# Side-chain changes in a nanobody designed against a fungal WH2 domain-containing protein

The target is a WH2 domain-containing protein from Agaricomycetes, and the sequence used may be a single domain of it. Its site is formed by helices and neighboring loops, with nonpolar side chains lying among charged ones. The binder is a nanobody of 124 residues.

Target sequence: MPSKLAFLQALIIELGLYTSMPSLPNSLRAAKAVLKSQVFLNVRDYLAVRQQGVDALREVMHPSRSALMREIRGGKKAPRKTVKDRGLDVLLVTCYR

Starting design: QVQLQESGGGLVQAGGSLRLSCAASEHAYSILILGWFRQAPGKEREFVAAITRNPTFTYYADSVKGRFTISRDNAKRTQYLQMSSLKPEDTAVYYCAAFGLFFRSGKGEPKFYWGQGTQVTVSS

Predicted structure:
């Protein structure tokens, strides 16, 4: 089982968001900050496409936090418990706070 | 399902070079991201380097950037970590890693595999 930091580092790498980054974050706090600032993903879209691979996941990501929040304020959201039960809550919970 | 075996560790003088190798069992190799982590005594395991496949990108920890190079040879199902300008601070057990947190097959479970580790000791 990887550490929480190693898991978040692997997630950042697999999502491919940081080709221009000087380096990967090397602390849990920094890794969480990167994911929360760069990944704007509605949990309902994640649940609909999660078994189709990372490319499908990228297709449903929003370009900004405000775009995601407009969608959520329009009523498109999933129960928080369902998100936490999948073990990706650090990535997905940003849309509920 | 994926077994990883490191080799190439040893004792080396500061300023020296070593090449670590990691052989992977079978075709799980084809879609996984490959990498290296290290652990010094009394410290947590830390990221060193990773390489993706399609497209190929490399990632390095700040402490090794410019001195270490990760590569892969898909025909041999092997990844390498070329270490140069080694410092006593690089002394650690180096672990080969392979991971894939999202799969096309839709199984959904994250995969994260570790090798057994190989010791690298850099003397001053």
């Amino acid at each position: 089982m990887p550490s929480k930091l190693a898991f978040l580092q692997a997630l950042i790498i697999e999502l491919g968001l940081y080709t221009s980054m000087p380096s990967l974050p090397n602390s849990l706090r920094a890794a969480k900050a990167v994911l929360k600032s760069q990944v704007f993903l509605n949990v309902r879209d994640y649940l609909a496409v999660r078994q189709q691979g990372v490319d499908a996941l990228r297709e449903v990501m929003h370009p900004s936090r405000s775009a995601l929040m407009r969608e959520i304020r329009g009523g498109k959201k999933a129960p928080r418990k369902t998100v936490k039960d999948r073990g990706l809550d650090v990535l997905l919970v940003t849309c509920y706070r | 399902q994926v077994q990883l075996q490191e080799s190439g560790g040893g004792l080396v003088q500061a300023g020296g070079s070593l090449r670590l190798s990691c052989a992977a069992s079978e075709h799980a190799y084809s879609i996984l991201i490959l990498g290296w982590f290290r652990q010094a005594p009394g410290k947590e395991r830390e990221f060193v380097a990773a390489i993706t496949r399609n497209p190929t990108f490399t990632y390095y920890a700040d402490s090794v950037k410019g001195r270490f190079t990760i590569s892969r040879d898909n025909a041999k199902r092997t990844q390498y970590l070329q270490m140069s300008s080694l410092k006593p601070e690089d002394t650690a057990v180096y672990y080969c890693a392979a991971f894939g947190l999202f799969f096309r097959s839709g199984k959904g479970e994250p995969k994260f595999y570790w090798g057994q580790g190989t010791q690298v000791t850099v003397s001053s």

Residues are numbered sequentially along each chain, not by an antibody scheme. All structures are computer models, and the effects on binding are predicted from them rather than measured. Every change is to the binder and is made on the running best, initially the starting design.

Variant 1. Leu101Val, in CDR3, is predicted to destabilize the complex. Leu101 lies against target Phe7, Ala10, Leu11 and Glu14, and its backbone hydrogen-bonds to Glu14. The variant has no reliable docked position, so its contacts are unknown, but the shorter valine may fill this surface less well.

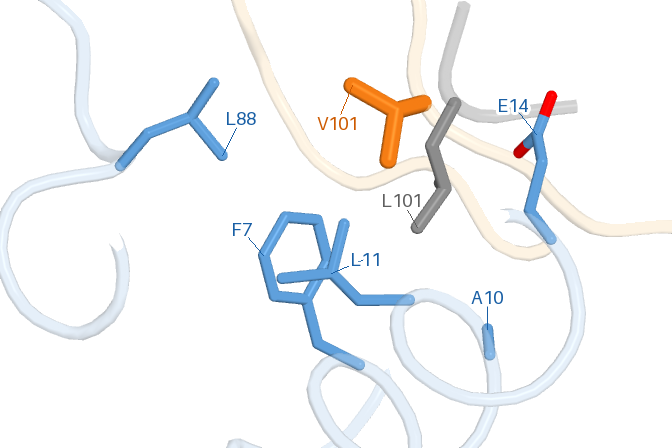
Leu101Val laid onto the earlier pose near target Phe7, Ala10, Leu11 and Glu14, with the old side chain gray, the new one orange and target residues blue. Each close-up shows one of several predicted models, with close polar atoms joined by dashes; some don't hold up in repeat predictions, and the text doesn't count them.

Variant 2. Ile33Arg, in CDR1, is expected to give a weaker binder. Ile33 rests on target Ile13 and Glu14, whereas the arginine variant cannot be placed with confidence. Arginine could in principle pair with Glu14, but a compact nonpolar group seems better suited to covering Ile13.

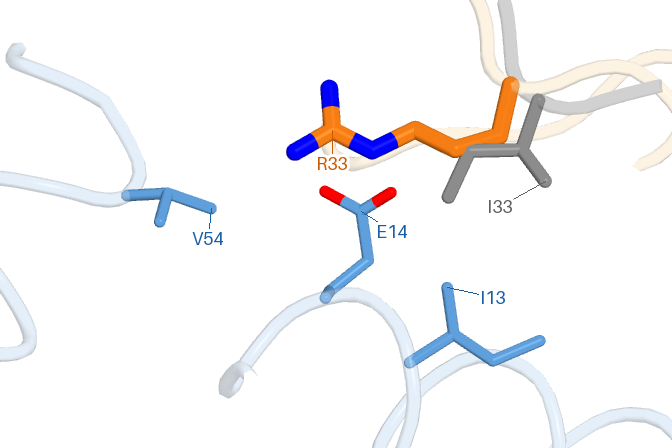
Ile33Arg with target Ile13, Glu14 and Val54.

Variant 3. With Phe102Met in CDR3, the design comes out far behind in the prediction. Phe102 contacts target Leu11, Glu14 and Leu57, and its backbone bonds to Glu14. Methionine yields no dependable pose, which suggests that nonpolar character cannot substitute for the flat, rigid ring.

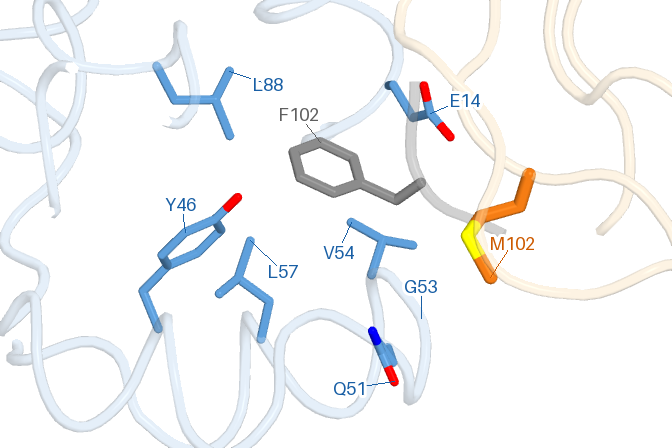
Phe102Met laid onto the earlier pose near target Glu14, Val54, Leu57 and Leu88.

Variant 4. Phe57Arg, in CDR2, is predicted to stabilize the complex and becomes the running best. Phe57 has no consistent target contact, and Arg57 only grazes target Gly16, while binder Tyr59 gains contact with target Tyr18. The benefit may come from that neighbor, or from putting a polar group where the ring had no partner.

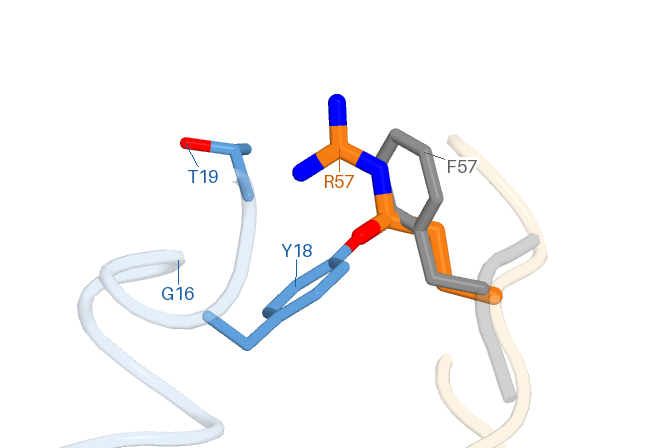
Phe57Arg with target Gly16, Tyr18 and Thr19.

Variant 5. Arg57Phe with the CDR3 change Glu109Leu comes out behind in the prediction. Position 57 loses its light touch on target Gly16. Glu109 only brushes target Arg86, whereas Leu109 settles on target Phe7. Binder Leu101 gains Glu14 but leaves Phe7 and Ala10, and binder Phe102 stops packing against Glu14. Undoing variant 4 probably contributes, and Leu109 may also compete with Leu101 for Phe7.

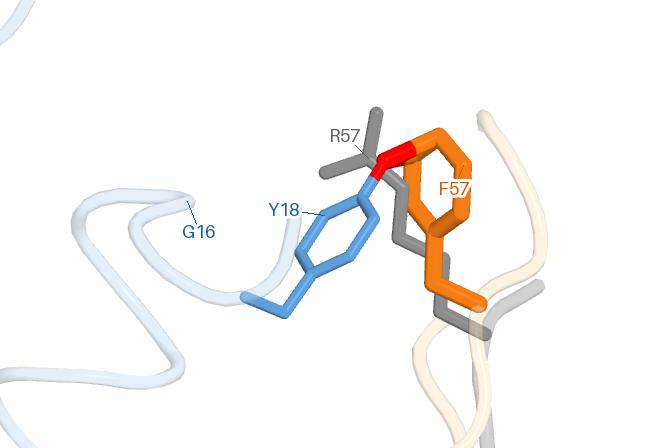
Arg57Phe with target Gly16 and Tyr18.

Variant 6. Arg57Asn with the CDR3 change Phe99Trp is expected to be a stronger binder, and both changes enter the running best. Asn57 has no lasting target contact. Trp99 covers target Ala10 and Ile13, as Phe99 does, and adds a hydrogen bond to the Ala10 backbone, something an indole NH can offer and a phenyl ring cannot. Binder Ala50 gains target Ile13, while binder Phe112 loses target Ala6. The new bond is a plausible cause, but neither change is tested alone.

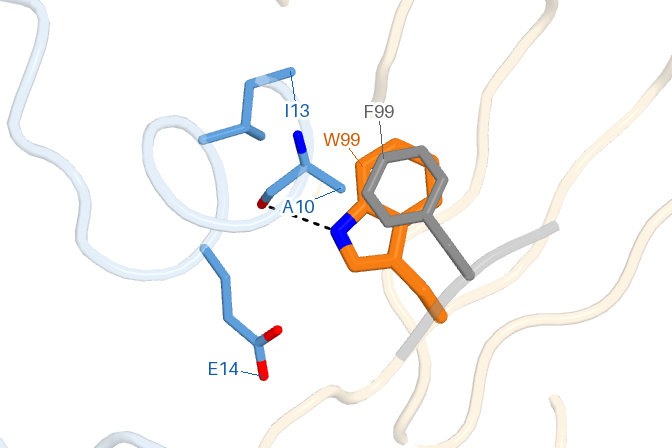
Phe99Trp with target Ala10, Ile13 and Glu14.

Variant 7. Phe102Ile with Glu109Thr is predicted to destabilize the complex greatly. In the running best, Phe102 sits among target Leu11, Glu14, Leu15, Gly53, Val54, Leu57, Leu88 and Leu91, with a backbone-to-backbone hydrogen bond to Gly53. Ile102 exchanges this largely nonpolar pocket for Phe7 alone. Glu109 now forms a salt bridge with target Arg86, which the neutral Thr109 scarcely reaches. Either loss could account for the result.

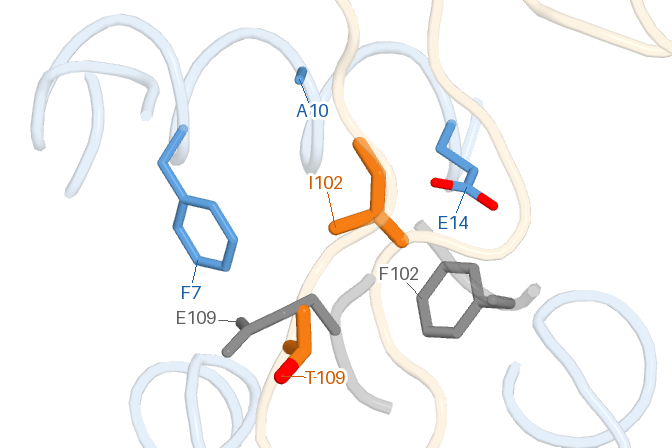
Phe102Ile and Glu109Thr, with the old binder laid onto the new pose, near target Phe7, Ala10 and Glu14.

Variant 8. Leu101Val, now on the Trp99 background, is expected to be a much weaker binder. Valine keeps target Phe7, Leu11 and the backbone bond to Glu14 but loses Ala10, and binder Pro110 parts from target Arg86. Leucine's extra carbon appears to be needed to span this stretch of helix.

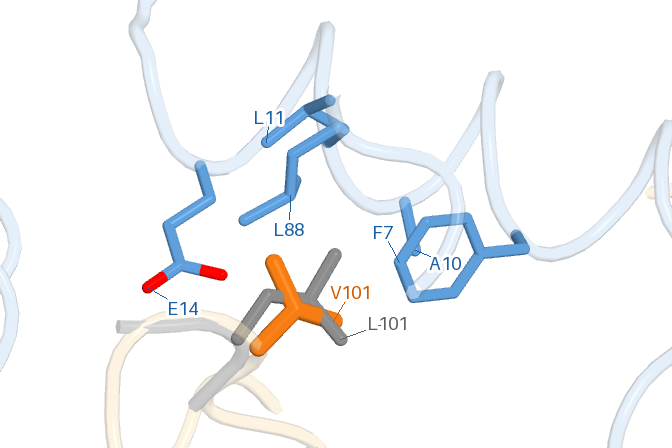
Leu101Val with target Phe7, Ala10, Leu11 and Glu14.

Variant 9. Phe112Tyr, in CDR3, falls far behind in the prediction. Phe112 lies on target Pro2 and Ala10, and the tyrosine variant has no trustworthy pose. The added hydroxyl may lack room or a hydrogen-bond partner against these nonpolar residues.

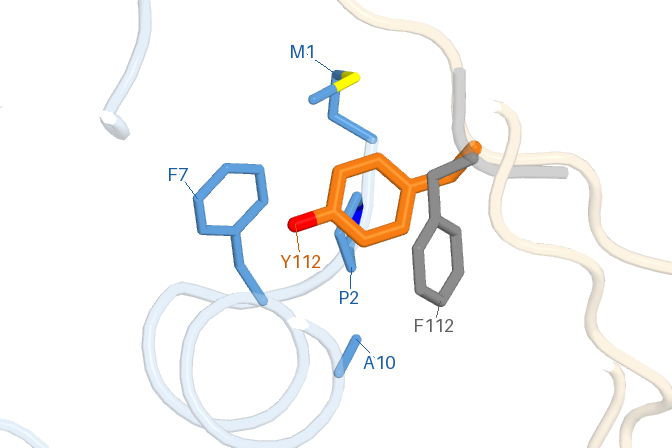
Phe112Tyr laid onto the earlier pose near target Met1, Pro2, Phe7 and Ala10.

Variant 10. Together, Leu101Tyr and Glu109Tyr are predicted to destabilize the complex severely. They replace the leucine on target Phe7, Ala10 and Leu11 and the glutamate paired with target Arg86, and no convincing docked structure results. Crowding at 101 and loss of charge at 109 are both possible causes.

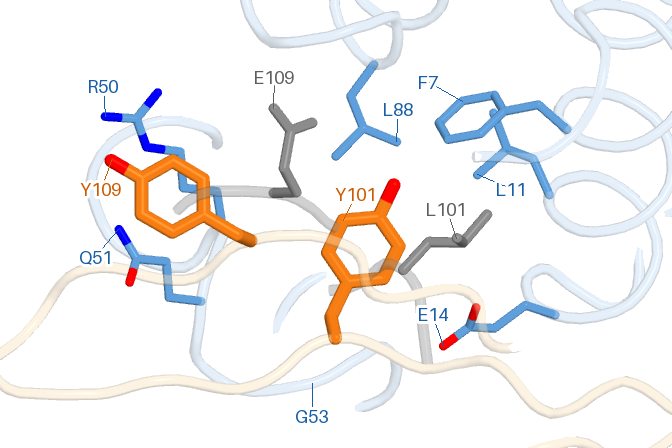
Leu101Tyr and Glu109Tyr laid onto the earlier pose near target Phe7, Leu11, Glu14 and Leu88.

Variant 11. Pro110Phe, in CDR3, is expected to give a far weaker binder. Pro110 touches target Phe7, Arg86 and Leu88. With Phe110 the pose shifts: the ring takes Phe7, Ala10 and Leu11, and binder Leu101 moves off those same residues onto Glu14 and Leu88. The ring thus seems to displace a well-placed neighbor, and the loop may also miss proline's rigidity.

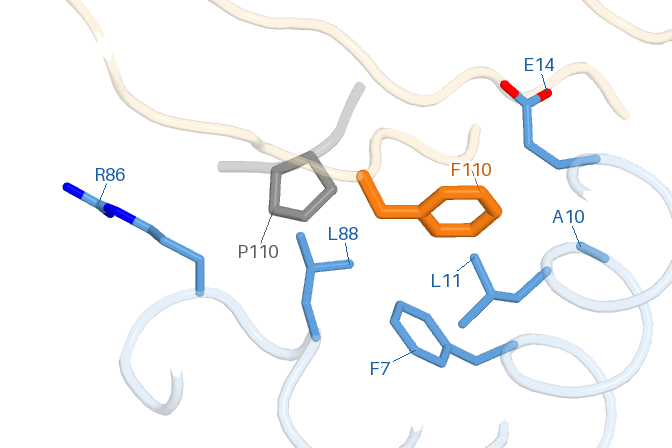
Pro110Phe with target Phe7, Ala10, Leu11, Arg86 and Leu88.

Variant 12. Phe102Asp comes out far behind in the prediction. The ring that fills the leucine-rich target pocket is removed, and the variant finds no reliable position. Burying a carboxylate there, beside target Glu14, is probably costly. Since methionine also fares poorly, the loss of the ring's shape likely matters as well as the charge.

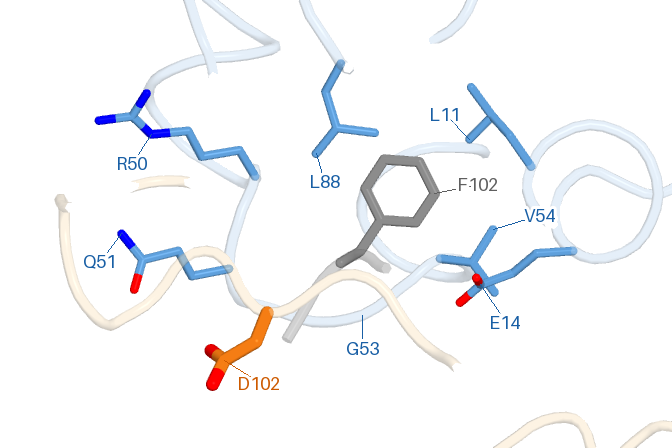
Phe102Asp laid onto the earlier pose near target Leu11, Glu14, Val54 and Leu88.

Variant 13. Gly100Arg with Leu101Val, both in CDR3, is predicted to destabilize the complex. Like the glycine, Arg100 only skims target Glu14, and it forms no salt bridge. Val101 keeps target Phe7, Leu11 and its backbone bond, and gains Leu88, but again loses Ala10. Binder Phe102 gains a backbone bond to Glu14, while binder Ala50 loses target Ile13. The setback is milder than with valine alone in variant 8, for reasons the contacts leave unsettled.

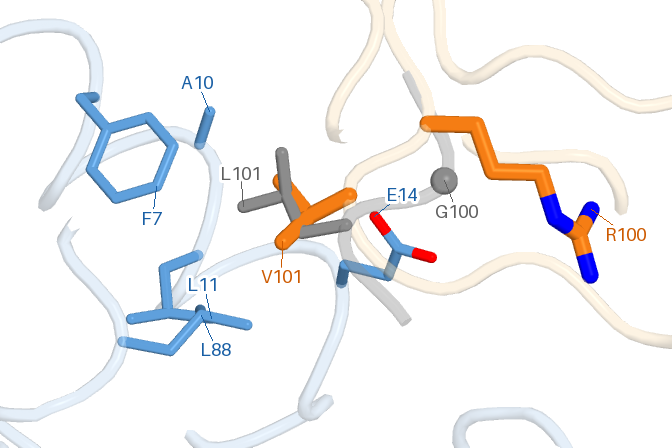
Leu101Val and Gly100Arg with target Phe7, Ala10, Leu11, Glu14 and Leu88.

Variant 14. Combining Tyr59Gly in CDR2 with Leu101Val gives what is expected to be a much weaker binder. Glycine removes the side chain that covers target Ile13, valine shortens the one on Phe7, Ala10 and Leu11, and the resulting pose is unreliable. Valine alone already causes a large predicted loss, so the share due to glycine is unknown.

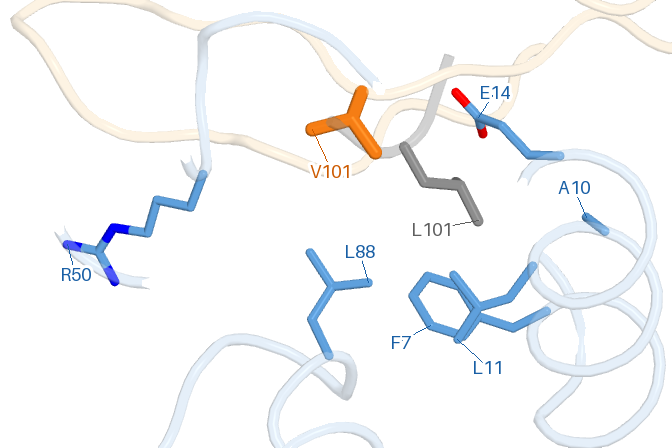
Leu101Val laid onto the earlier pose near target Phe7, Ala10, Leu11 and Glu14.

Variant 15. Tyr59Ile comes out ahead in the prediction and becomes the running best. Tyr59 at this stage contacts only target Ile13, whereas Ile59 also reaches target Tyr18. A branched aliphatic side chain apparently fits between these residues better than the phenol ring does.

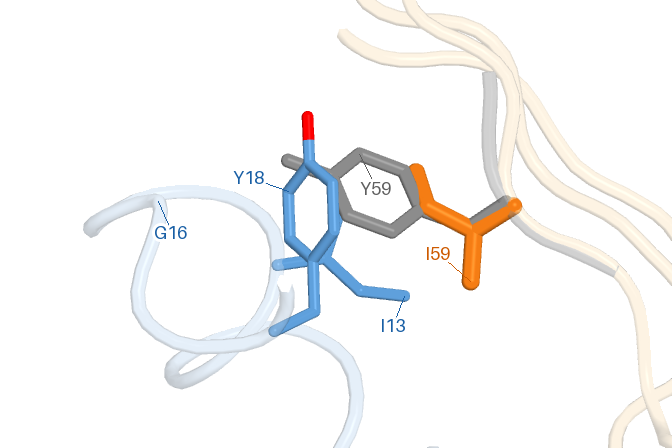
Tyr59Ile with target Ile13, Gly16 and Tyr18.

Variant 16. Ile33Leu with Ile59Val is predicted to destabilize the complex. Both positions keep their target partners, Ile13 and Glu14 for Leu33, and Ile13 and Tyr18 for Val59. Binder Phe102 trades target Val54 for Tyr46, and both it and binder Phe103 gain backbone bonds to Glu14, but binder Glu109 loses its contact and salt bridge with target Arg86. Small differences in shape may be passed on to CDR3, although neither change can be singled out.

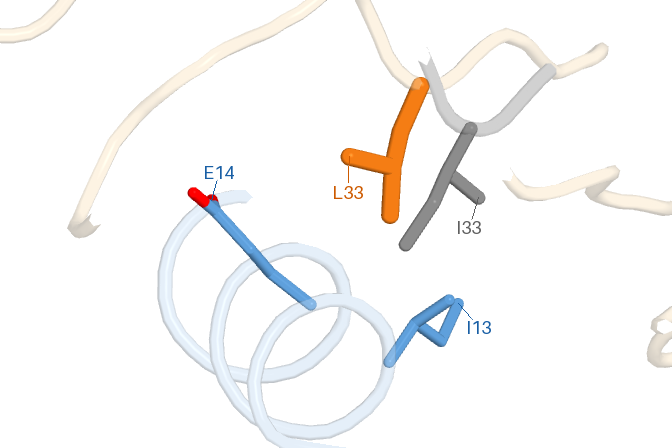
Ile33Leu with target Ile13 and Glu14.

Variant 17. Leu101Val, on the Ile59 background, is expected to be a weaker binder. Valine retains target Phe7, Leu11 and the backbone bond to Glu14, and once more falls short of Ala10. The recurring loss supports the inference that leucine's reach matters here.

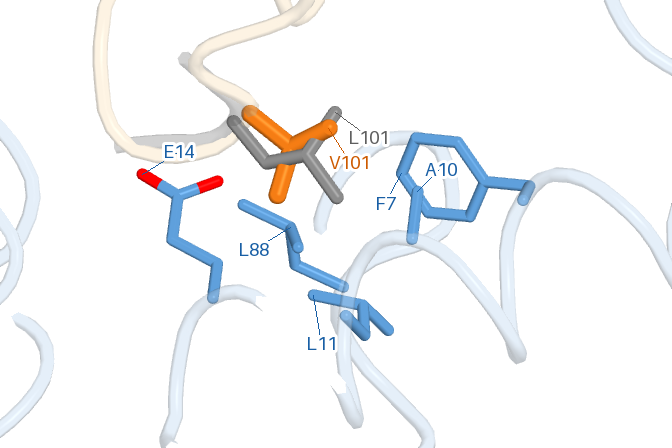
Leu101Val with target Phe7, Ala10, Leu11 and Glu14.

The best design overall is variant 15, which differs from the start by Phe57Asn, Tyr59Ile and Phe99Trp. It comes out far ahead of the starting design in the prediction, and its interface is modelled with confidence.

Final design: QVQLQESGGGLVQAGGSLRLSCAASEHAYSILILGWFRQAPGKEREFVAAITRNPTNTIYADSVKGRFTISRDNAKRTQYLQMSSLKPEDTAVYYCAAWGLFFRSGKGEPKFYWGQGTQVTVSS

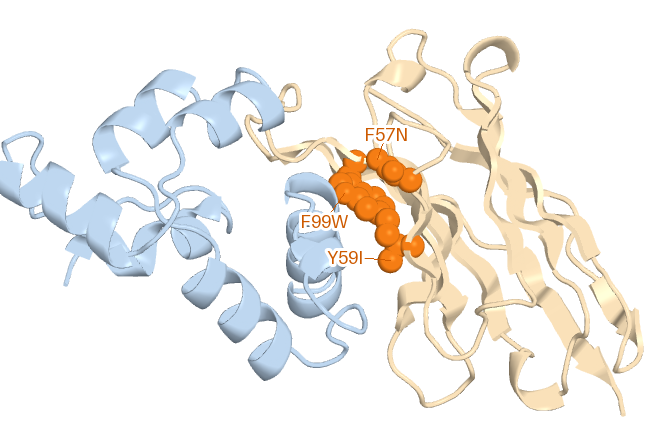
The whole final complex, with the target pale blue, the binder pale orange and side chains that differ from the start shown as orange spheres.

For this target, the predictions favor a closely fitted nonpolar interface carried mainly by CDR3. They favor phenylalanine at binder position 102 in the leucine-rich pocket, leucine at 101 across target Phe7, Ala10 and Leu11, proline at 110, and phenylalanine at 112 against target Pro2 and Ala10. Around target Ile13, they favor isoleucine at binder positions 33 and 59, the latter also reaching Tyr18. Tryptophan at 99, bonded to the target's Ala10 backbone, is favored in combination with asparagine at 57, a peripheral position that appears to suit a polar residue.

Binder Glu109 pairs with target Arg86, and every variant that replaces it falls behind in the prediction, though always alongside another change. The salt bridge from binder Arg104 to target Asp85 and the contacts of framework residues Phe37, Phe47 and Trp114 are untested. The predictions disfavor charge at 33 or 102, a nonaromatic residue at 102, a shorter side chain at 101, a bulky ring at 110 and an added hydroxyl at 112.